Side-chain changes in a minibinder against a spermidine/putrescine transporter ATPase

The surface this binder covered was a largely hydrophobic set of beta strands, bordered by helices and loops with charged residues at the rim. It belongs to the ATPase component of an ABC-type spermidine/putrescine transport system from Lactobacillales, and the sequence used may be one domain of that protein. All structures and binding outcomes here were predicted by computation, and none came from an assay.

Target sequence: MDEPLSALDAHLKESMVREIKKIHQASNATTLYVTHDQKEAMALADRVIVMNQGQIEQFDTPYNIYHHPKTEFVARFVGKAQLIKGIWKGDQFYPNQAVNGASWKAPHINVHFKQLNTLPILPEQFELRDYHDQGKGIVGRVLDQQFLGRETQYGIQLEDGQELVISSNQPQAFKVNQTVLLNFKGVQES

Starting binder, 64 residues: MDLKEFLERFKKEARERFGDIIFIYEFDEDDFDDEELNEELLEKLLEVLSKAPPGKDIVVLEKR

This is the structural model for those sequences.
């Protein structure tokens, strides 16, 4: 059965997908849905095939694609992970711009990132501290912030010019232009 | 190969190997480069589908 949706607007597409699935519920048939809409893919699928330029980047659950990307493409364009440059020694990552000897334990990172000397970090996996608290980390400056209730979202610029989006549920607020230290909230939280 | 040819072959091969499959897609011919749609990709997709449990919703996500 073929259901081409490319000529329909977004509202009709969503409605038609639901009706197609409803019609085929009793058949236990596999539904293969092909789309460029990442949000829809992550919400609908039991499994996702991430494809890029004729290559299969990853085949996995939505959870694993978000939390355990296998390639840089998956990390950046499908997930929300941001790549921090550094050097790997085993499961320990040493960010290039570390102050006071910062390094982070990051088990379960795909070998792809170890070969690229990067660590993919999700917005919620950063911990922030005031720079003047004299700690370890990488140095950034707050560009903007939005209080969203359960979390505050920060735009932060690193010293190399890289801009990050960080989601924090920390009680301390950080102000625009404040210098902060960033660390990876690794295994200790899970 | 062009997208129309690729899809026709993919659907035929997938149904022969895996039985009843529902295909839903929302892209135009111009969303893919013909060079990207080749025999190697076709076989990789079929291999990936062979590892999926039957009756599951699988999404192929392609960058626009």
């Amino acid at each position: 059965m073929d259901e081409p949706l490319s000529a329909l607007d977004a509202h009709l597409k969503e409605s038609m997908v639901r009706e197609i699935k409803k019609i085929h519920q009793a058949s236990n048939a596999t539904t293969l849905y092909v789309t460029h809409d990442q949000k829809e893919a992550m919400a609908l699928a039991d499994r996702v095939i991430v494809m890029n330029q004729g290559q299969i980047e990853q085949f996995d659950t939505p959870y694993n694609i978000y939390h355990h990307p296998k390639t840089e493409f998956v990390a950046r364009f499908v997930g929300k992970a941001q790549l921090i440059k550094g050097i790997w020694k085993g499961d320990q990552f040493y960010p290039n711009q570390a102050v006071n000897g910062a390094s982070w334990k990051a088990p379960h990172i795909n070998v792809h990132f170890k070969q690229l000397n990067t660590l993919p970090i999700l917005p919620e996996q950063f911990e922030l501290r005031d720079y003047h608290d004299q700690g370890k980390g990488i140095v950034g400056r707050v560009l903007d912030q939005q209080f969203l209730g359960r979390e505050t979202q920060y735009g932060i610029q690193l010293e190399d010019g890289q801009e990050l989006v960080i989601s924090s549920n920390q009680p301390q607020a950080f102000k625009v232009n404040q210098t902060v230290l960033l660390n990876f909230k690794g295994v200790q939280e899970s | 190969m062009d997208l129309k040819e690729f899809l026709e072959r993919f659907k035929k091969e997938a149904r022969e190997r895996f039985g009843d499959i529902i295909f839903i897609y929302e892209f135009d011919e111009d969303d893919f480069d013909d060079e990207e749609l080749n025999e190697e990709l076709l076989e990789k997709l079929l291999e990936v589908l062979s590892k999926a449990p039957p009756g599951k919703d699988i999404v192929v996500l392609e960058k626009r």

In the starting model, the binder's first strand (residues 22 to 25) paired with the target's N-terminal segment and its Thr30 to Val34 stretch. The second strand (57 to 62) ran between that stretch and target Arg47 to Met51, while two binder helices added side-chain contacts. Each variant was built on, and compared with, the current lead, meaning the highest-ranked design up to that point.

The first variant changed leucine 37 to tyrosine, and it ranked lower than the start. Binder Leu37 sat in a loop with no lasting hold on the target. With tyrosine there, the complex could not be modelled reliably, so the contacts offered no explanation.

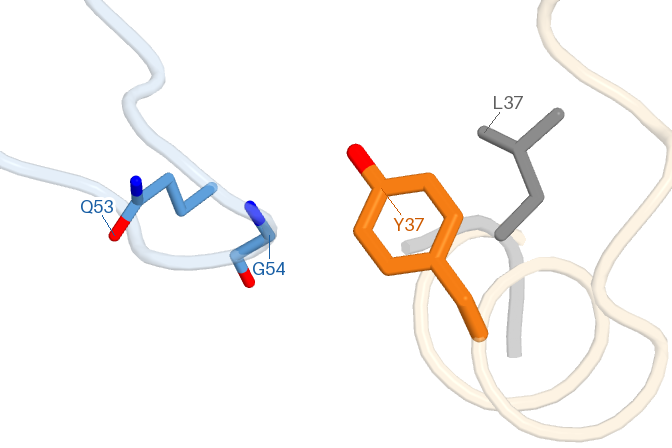
Binder leucine 37 to tyrosine near target Gln53 and Gly54, with the old side chain gray, the new one orange and target residues blue. In every panel, a dashed line is a polar contact in that particular model; the description keeps to bonds found in a majority of the models.

Changing isoleucine 22 to leucine, aspartate 31 to glutamate and valine 48 to histidine together made predicted binding weaker. Binder Ile22 had rested against target His24, Ala29 and Thr31, and Val48, in the second helix, against target Ile49 and Phe59. The binder's loop residue Asp31 had no regular partner. No dependable binding arrangement emerged, and no single change could be blamed. The start remained the current lead.

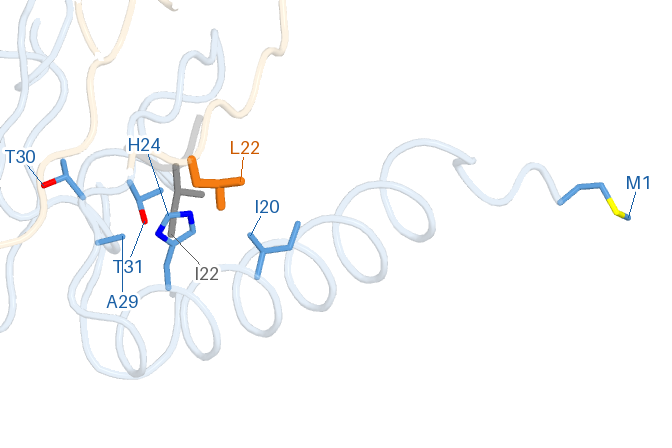
Binder isoleucine 22 to leucine, with target Met1, Ile20, His24, Ala29, Thr30 and Thr31.

Isoleucine 22 to leucine, now paired with lysine 56 to serine, was predicted to be beneficial. Binder Leu22 kept the backbone hydrogen bonds to target Thr30 and Leu32, and exchanged contact with Ala29 for Met1 and Ile20. Leucine branches farther from the backbone than isoleucine, which may have helped it reach those nonpolar side chains. In the loop before the second strand, binder Ser56 kept the backbone bond to target Thr31 but gave up lysine's contact with Asp46. Binder Lys44 also lost its hydrogen bond to target Gln55. Both changes were carried forward, and the credit belonged to the pair.

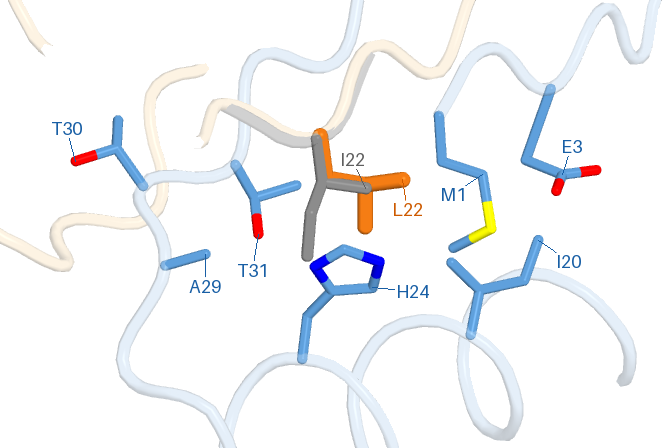
Binder isoleucine 22 to leucine among target Met1, Glu3, Ile20, His24, Ala29 and Thr31.

Predicted affinity was lower when leucine 22 to isoleucine was combined with leucine 41 to lysine. Binder Ile22 returned to target Ala29 and let go of Met1 and Ile20. In the second helix, binder Leu41 had covered target Met51 and Gly54, whereas lysine reached only Gly54. Either loss of hydrophobic contact could have been responsible.

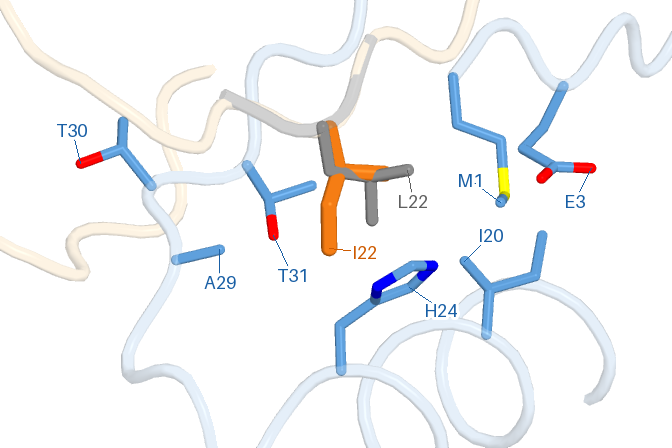
Binder leucine 22 to isoleucine, shown with target Met1, Ile20, His24, Ala29 and Thr31.

Serine 56 to glutamine, on its own, ranked lower. Binder Gln56 held the backbone bond to target Thr31 and added contact with Asp46, but binder Pro53 came away from target Arg47. The longer side chain may have unsettled the loop, costing more than the new contact was worth.

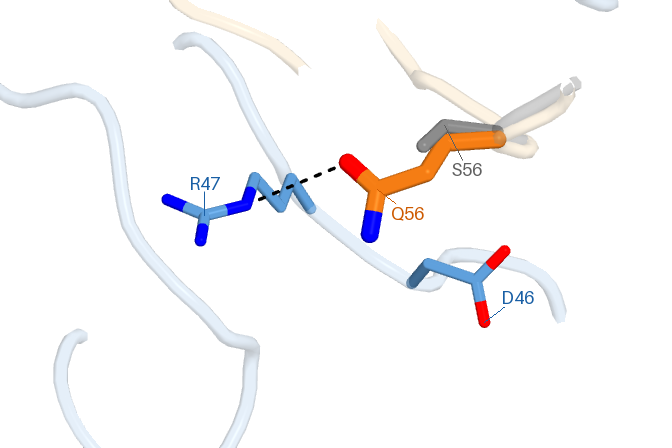
Binder serine 56 to glutamine beside target Asp46 and Arg47.

With arginine 15 to leucine, serine 56 to valine and leucine 61 to phenylalanine, predicted binding was far weaker. Binder Arg15, in the first helix, had formed a salt bridge with target Asp2, and binder Ser56 a backbone bond with target Thr31. Binder Leu61 had nestled among target Thr35, His36, Gln38, Ala41 and Phe77. The variant could not be placed on the target with any certainty, so the lost charge, a branched residue in the loop and an oversized ring were only possible causes.

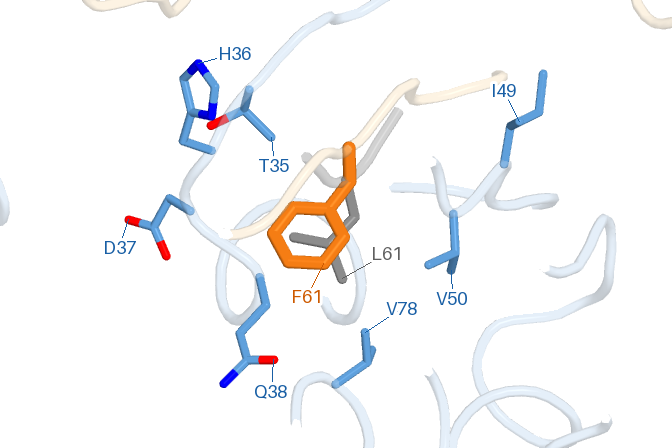
Binder leucine 61 to phenylalanine, with target Thr35, His36, Gln38, Ile49 and Val78.

Phenylalanine 32 to proline plus lysine 63 to proline was predicted to be deleterious. The binder's loop residue Phe32 had only grazed target Met51, and proline made no lasting contact. Near the binder's C-terminus, Pro63 kept target Phe73 but lost Phe77, a ring that the long lysine had also reached. Binder Asp31 parted from target His36, and binder Pro53 from target Arg47, although some packing appeared elsewhere. Proline's restricted backbone may have suited one or both loops poorly.

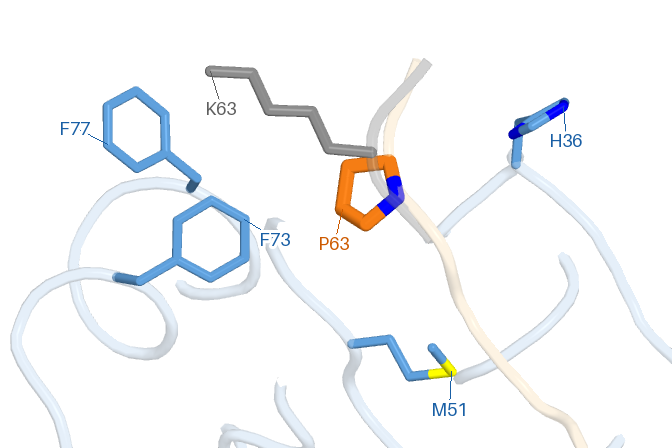
Binder lysine 63 to proline near target His36, Met51, Phe73 and Phe77.

A variant with leucine 22 to isoleucine, serine 56 to lysine and lysine 63 to arginine ranked lower. Binder Ile22 again lost target Met1 and Ile20, and binder Lys56 leaned on target Asp46 once more. Binder Arg63 stayed against target Phe73 and Phe77 and added a backbone bond to Met51. That apparently did not make up for the reversions, though arginine was not tested alone. The current lead kept Leu22 and Ser56.

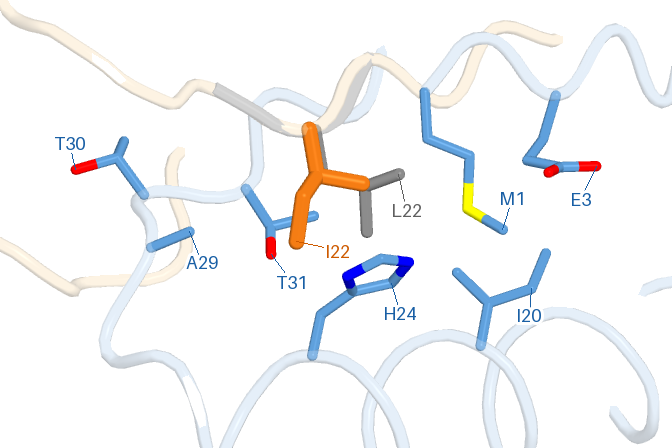
Binder leucine 22 to isoleucine, with target Met1, Glu3, Ile20, His24 and Ala29 to Thr31.

Serine 56 to threonine gave lower predicted affinity. The backbone bond to target Thr31 survived, but binder Pro53 lost target Arg47, as it had with glutamine. Threonine adds only a methyl group, which suggested that this loop's shape was sensitive to even a little extra bulk.

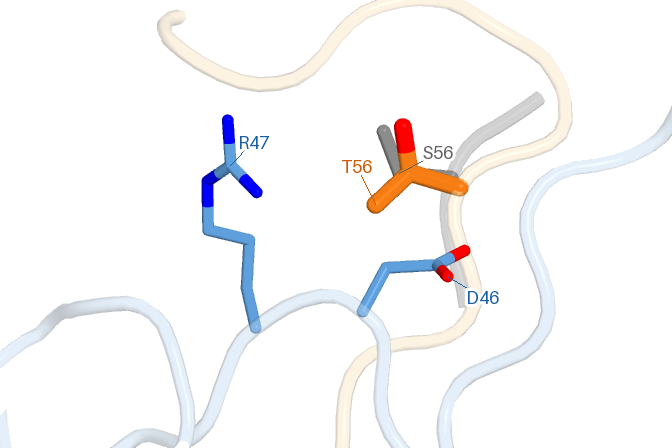
Binder serine 56 to threonine beside target Asp46 and Arg47.

Predicted binding was stronger after the single change of glutamate 62 to leucine. At the end of the second strand, binder Glu62 had touched target His36 and hydrogen-bonded through its backbone to Thr35 and His36. Leucine kept the Thr35 bond and the His36 packing, and also reached target Val34 and Met51. Replacing a carboxylate with hydrocarbon beside these nonpolar residues probably explained the gain. Elsewhere, binder Arg64 gained a hydrogen bond to target His36, while binder Glu26 lost its packing against target Thr35. Leu62 joined Leu22 and Ser56 in the current lead.

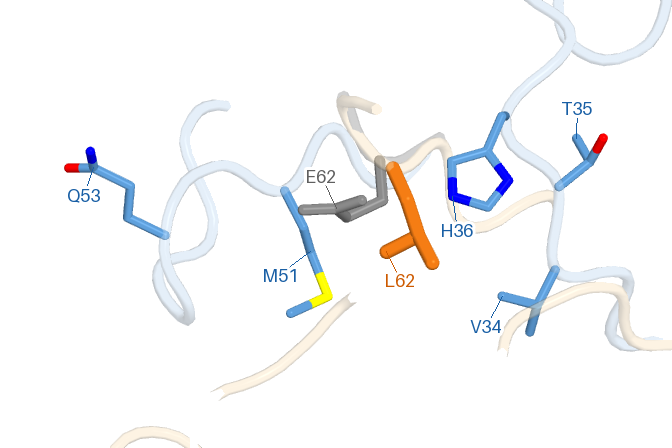
Binder glutamate 62 to leucine, with target Val34, Thr35, His36, Met51 and Gln53.

Phenylalanine 23 to asparagine, phenylalanine 27 to tyrosine and isoleucine 58 to methionine together ranked far lower. The binder shifted on the target. Its Phe23 had paired with the backbone of target Met1 and Glu3 and covered Leu32, whereas Asn23 paired with target Thr30 and Leu32, suggesting that the first strand had slipped out of register. In the following loop, binder Tyr27 only brushed target Val34, where phenylalanine had packed. Binder Met58 traded target Thr30 and Ile49 for Phe59, and the salt bridges from binder Lys11 and Arg15 to target Asp2 disappeared. Which change caused the shift was unclear.

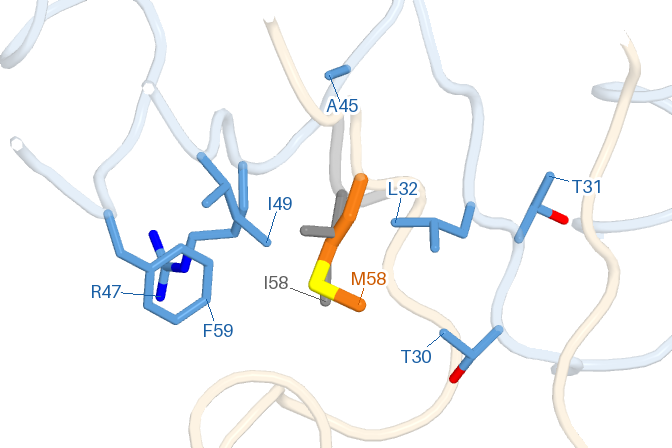
Binder isoleucine 58 to methionine among target Thr30, Leu32, Ile49 and Phe59.

The combination of aspartate 20 to serine, proline 53 to isoleucine and aspartate 57 to glutamate was predicted to be strongly deleterious. Binder loop position 20 stayed at the fringe, near target Ala29 and Thr30, while binder Ile53 lost proline's contact with target Arg47. At the start of the second strand, binder Glu57 kept its backbone pairing and touched target His24, but lost the salt bridge to target Lys21. Binder Leu62 and Arg64 also lost interactions with target His36. These losses may have added up, and none of the changes was kept.

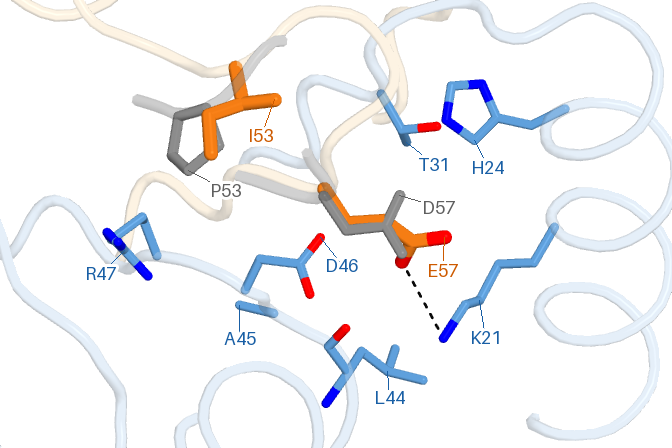
Binder aspartate 57 to glutamate and proline 53 to isoleucine, with target Lys21, His24, Asp46 and Arg47.

For phenylalanine 27 to valine, valine 48 to histidine and aspartate 57 to lysine, predicted affinity was higher. Binder Asp57 had bridged to target Lys21 but also sat near the negative Asp46. Lysine gave up that bridge, formed one with target Asp46, and lay along target His24 and Leu44 with the backbone pairing intact. Binder Val27 still contacted target Val34, and binder His48 kept target Phe59 while exchanging Ile49 for Ile56. Binder Val59 gained target Leu44, although binder Arg64 lost its hydrogen bond to target His36. Turning repulsion into attraction was a plausible reason, but no variant isolated it. All three changes entered the current lead.

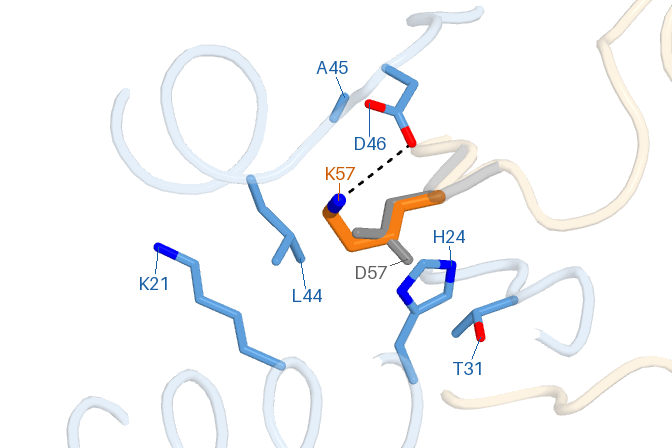
Binder aspartate 57 to lysine, with target Lys21, His24, Leu44 and Asp46.

Leucine 37 to tyrosine, made in this new background, left predicted binding much weaker. Leucine had no regular target partner, and tyrosine merely skimmed target Met51. Neighbouring binder Glu36 lost target Gln53 and Gly54, and binder Phe23 lost its backbone bond to target Glu3, though hydrogen bonds formed elsewhere. Since tyrosine ranked lower in both backgrounds, it may have acted indirectly by disturbing the binder's own loop.

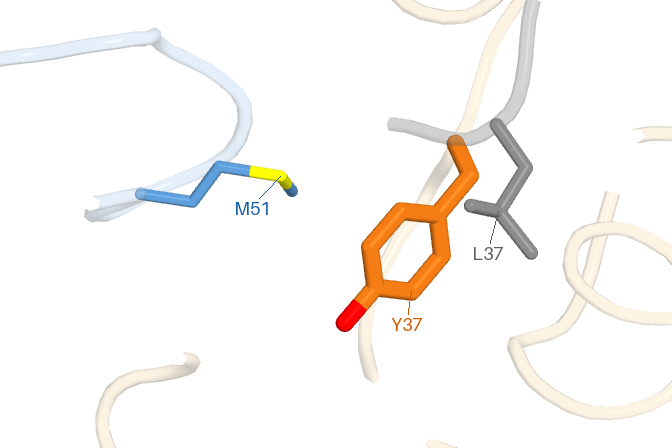
Binder leucine 37 to tyrosine near target Met51.

A variant carrying arginine 15 to lysine, leucine 45 to phenylalanine and alanine 52 to arginine ranked lower. In the second helix, binder Phe45 added target Met51 to leucine's contacts with Ile49 and Ile56. Binder Arg52 hydrogen-bonded to target Thr30, whereas alanine had lightly touched target Arg47 and Phe59. However, binder Lys15 did not hold target Asp2, binder Lys11 lost its bridge there too, and binder Val60 lost target Met51. The missing salt bridges may have outweighed the additions.

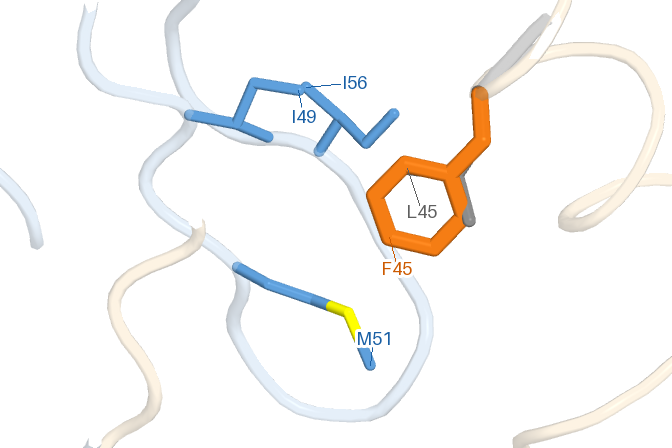
Binder leucine 45 to phenylalanine, with target Ile49, Met51 and Ile56.

Serine 56 to alanine, leucine 61 to histidine and arginine 64 to glutamate gave far lower predicted affinity. Binder Ala56 retained the backbone bond to target Thr31. Binder His61 kept its strand pairing and target Gln38 and Ala41, but lost Thr35, His36 and Phe77, and binder Lys63 lost Phe77 as well. The binder's terminal Glu64 removed a positive charge near target Lys13, yet scarcely reached target His36, where arginine had rested. A polar ring fitting poorly in leucine's pocket was a likely contributor, though it could not be separated from the other changes.

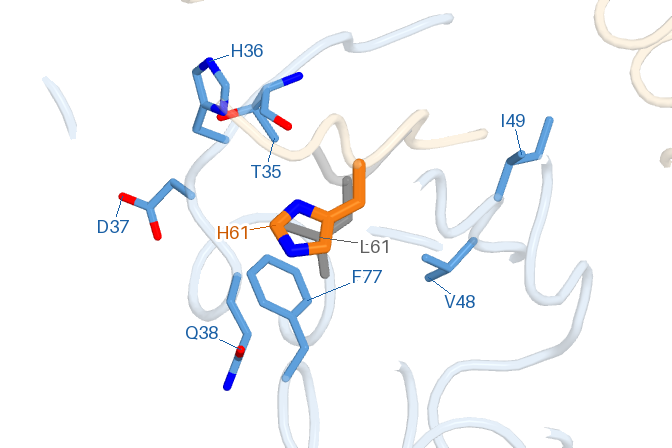
Binder leucine 61 to histidine among target Thr35, His36, Gln38, Ile49 and Phe77.

The best design overall was the thirteenth variant, which differed from the start by Leu22, Val27, His48, Ser56, Lys57 and Leu62. It ranked far higher than the start, and its interface was predicted with confidence.

Final binder: MDLKEFLERFKKEARERFGDILFIYEVDEDDFDDEELNEELLEKLLEHLSKAPPGSKIVVLLKR

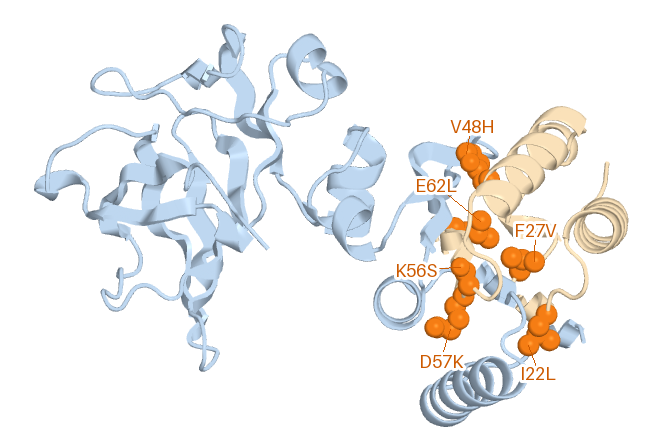
The final complex, with the target pale blue, the binder pale orange and the side chains that differ from the start as orange spheres.

Taken together, the predictions favored two binder strands paired with the target's backbone and lined with hydrophobic side chains. On the first, binder Leu22, Phe23, Ile24 and Tyr25 covered target Met1, Pro4, Leu5, Ile20 and Leu32 to Val34. On the second, aliphatic residues ran from binder Ile58 to Leu62, with Leu61 near target Ala41 and Phe77, and Leu62 against target Val34 and Met51. Leucine at 62 was the only gain traced to a single change. Binder Leu41, Leu45 and His48 extended the cover over target Ile49, Met51, Ile56 and Phe59.

At the rim, the predictions favored positive binder residues facing target acids, with Lys11 and Arg15 at Asp2 and Lys57 at Asp46, along with a binder loop holding Pro53 and a small serine at 56. They disfavored glutamine or threonine at binder position 56 and tyrosine at 37. On the less direct evidence of combined changes, they also argued against polar residues at binder positions 23 and 41, rings at 61, prolines at 32 and 63, and replacing Arg15 or Pro53.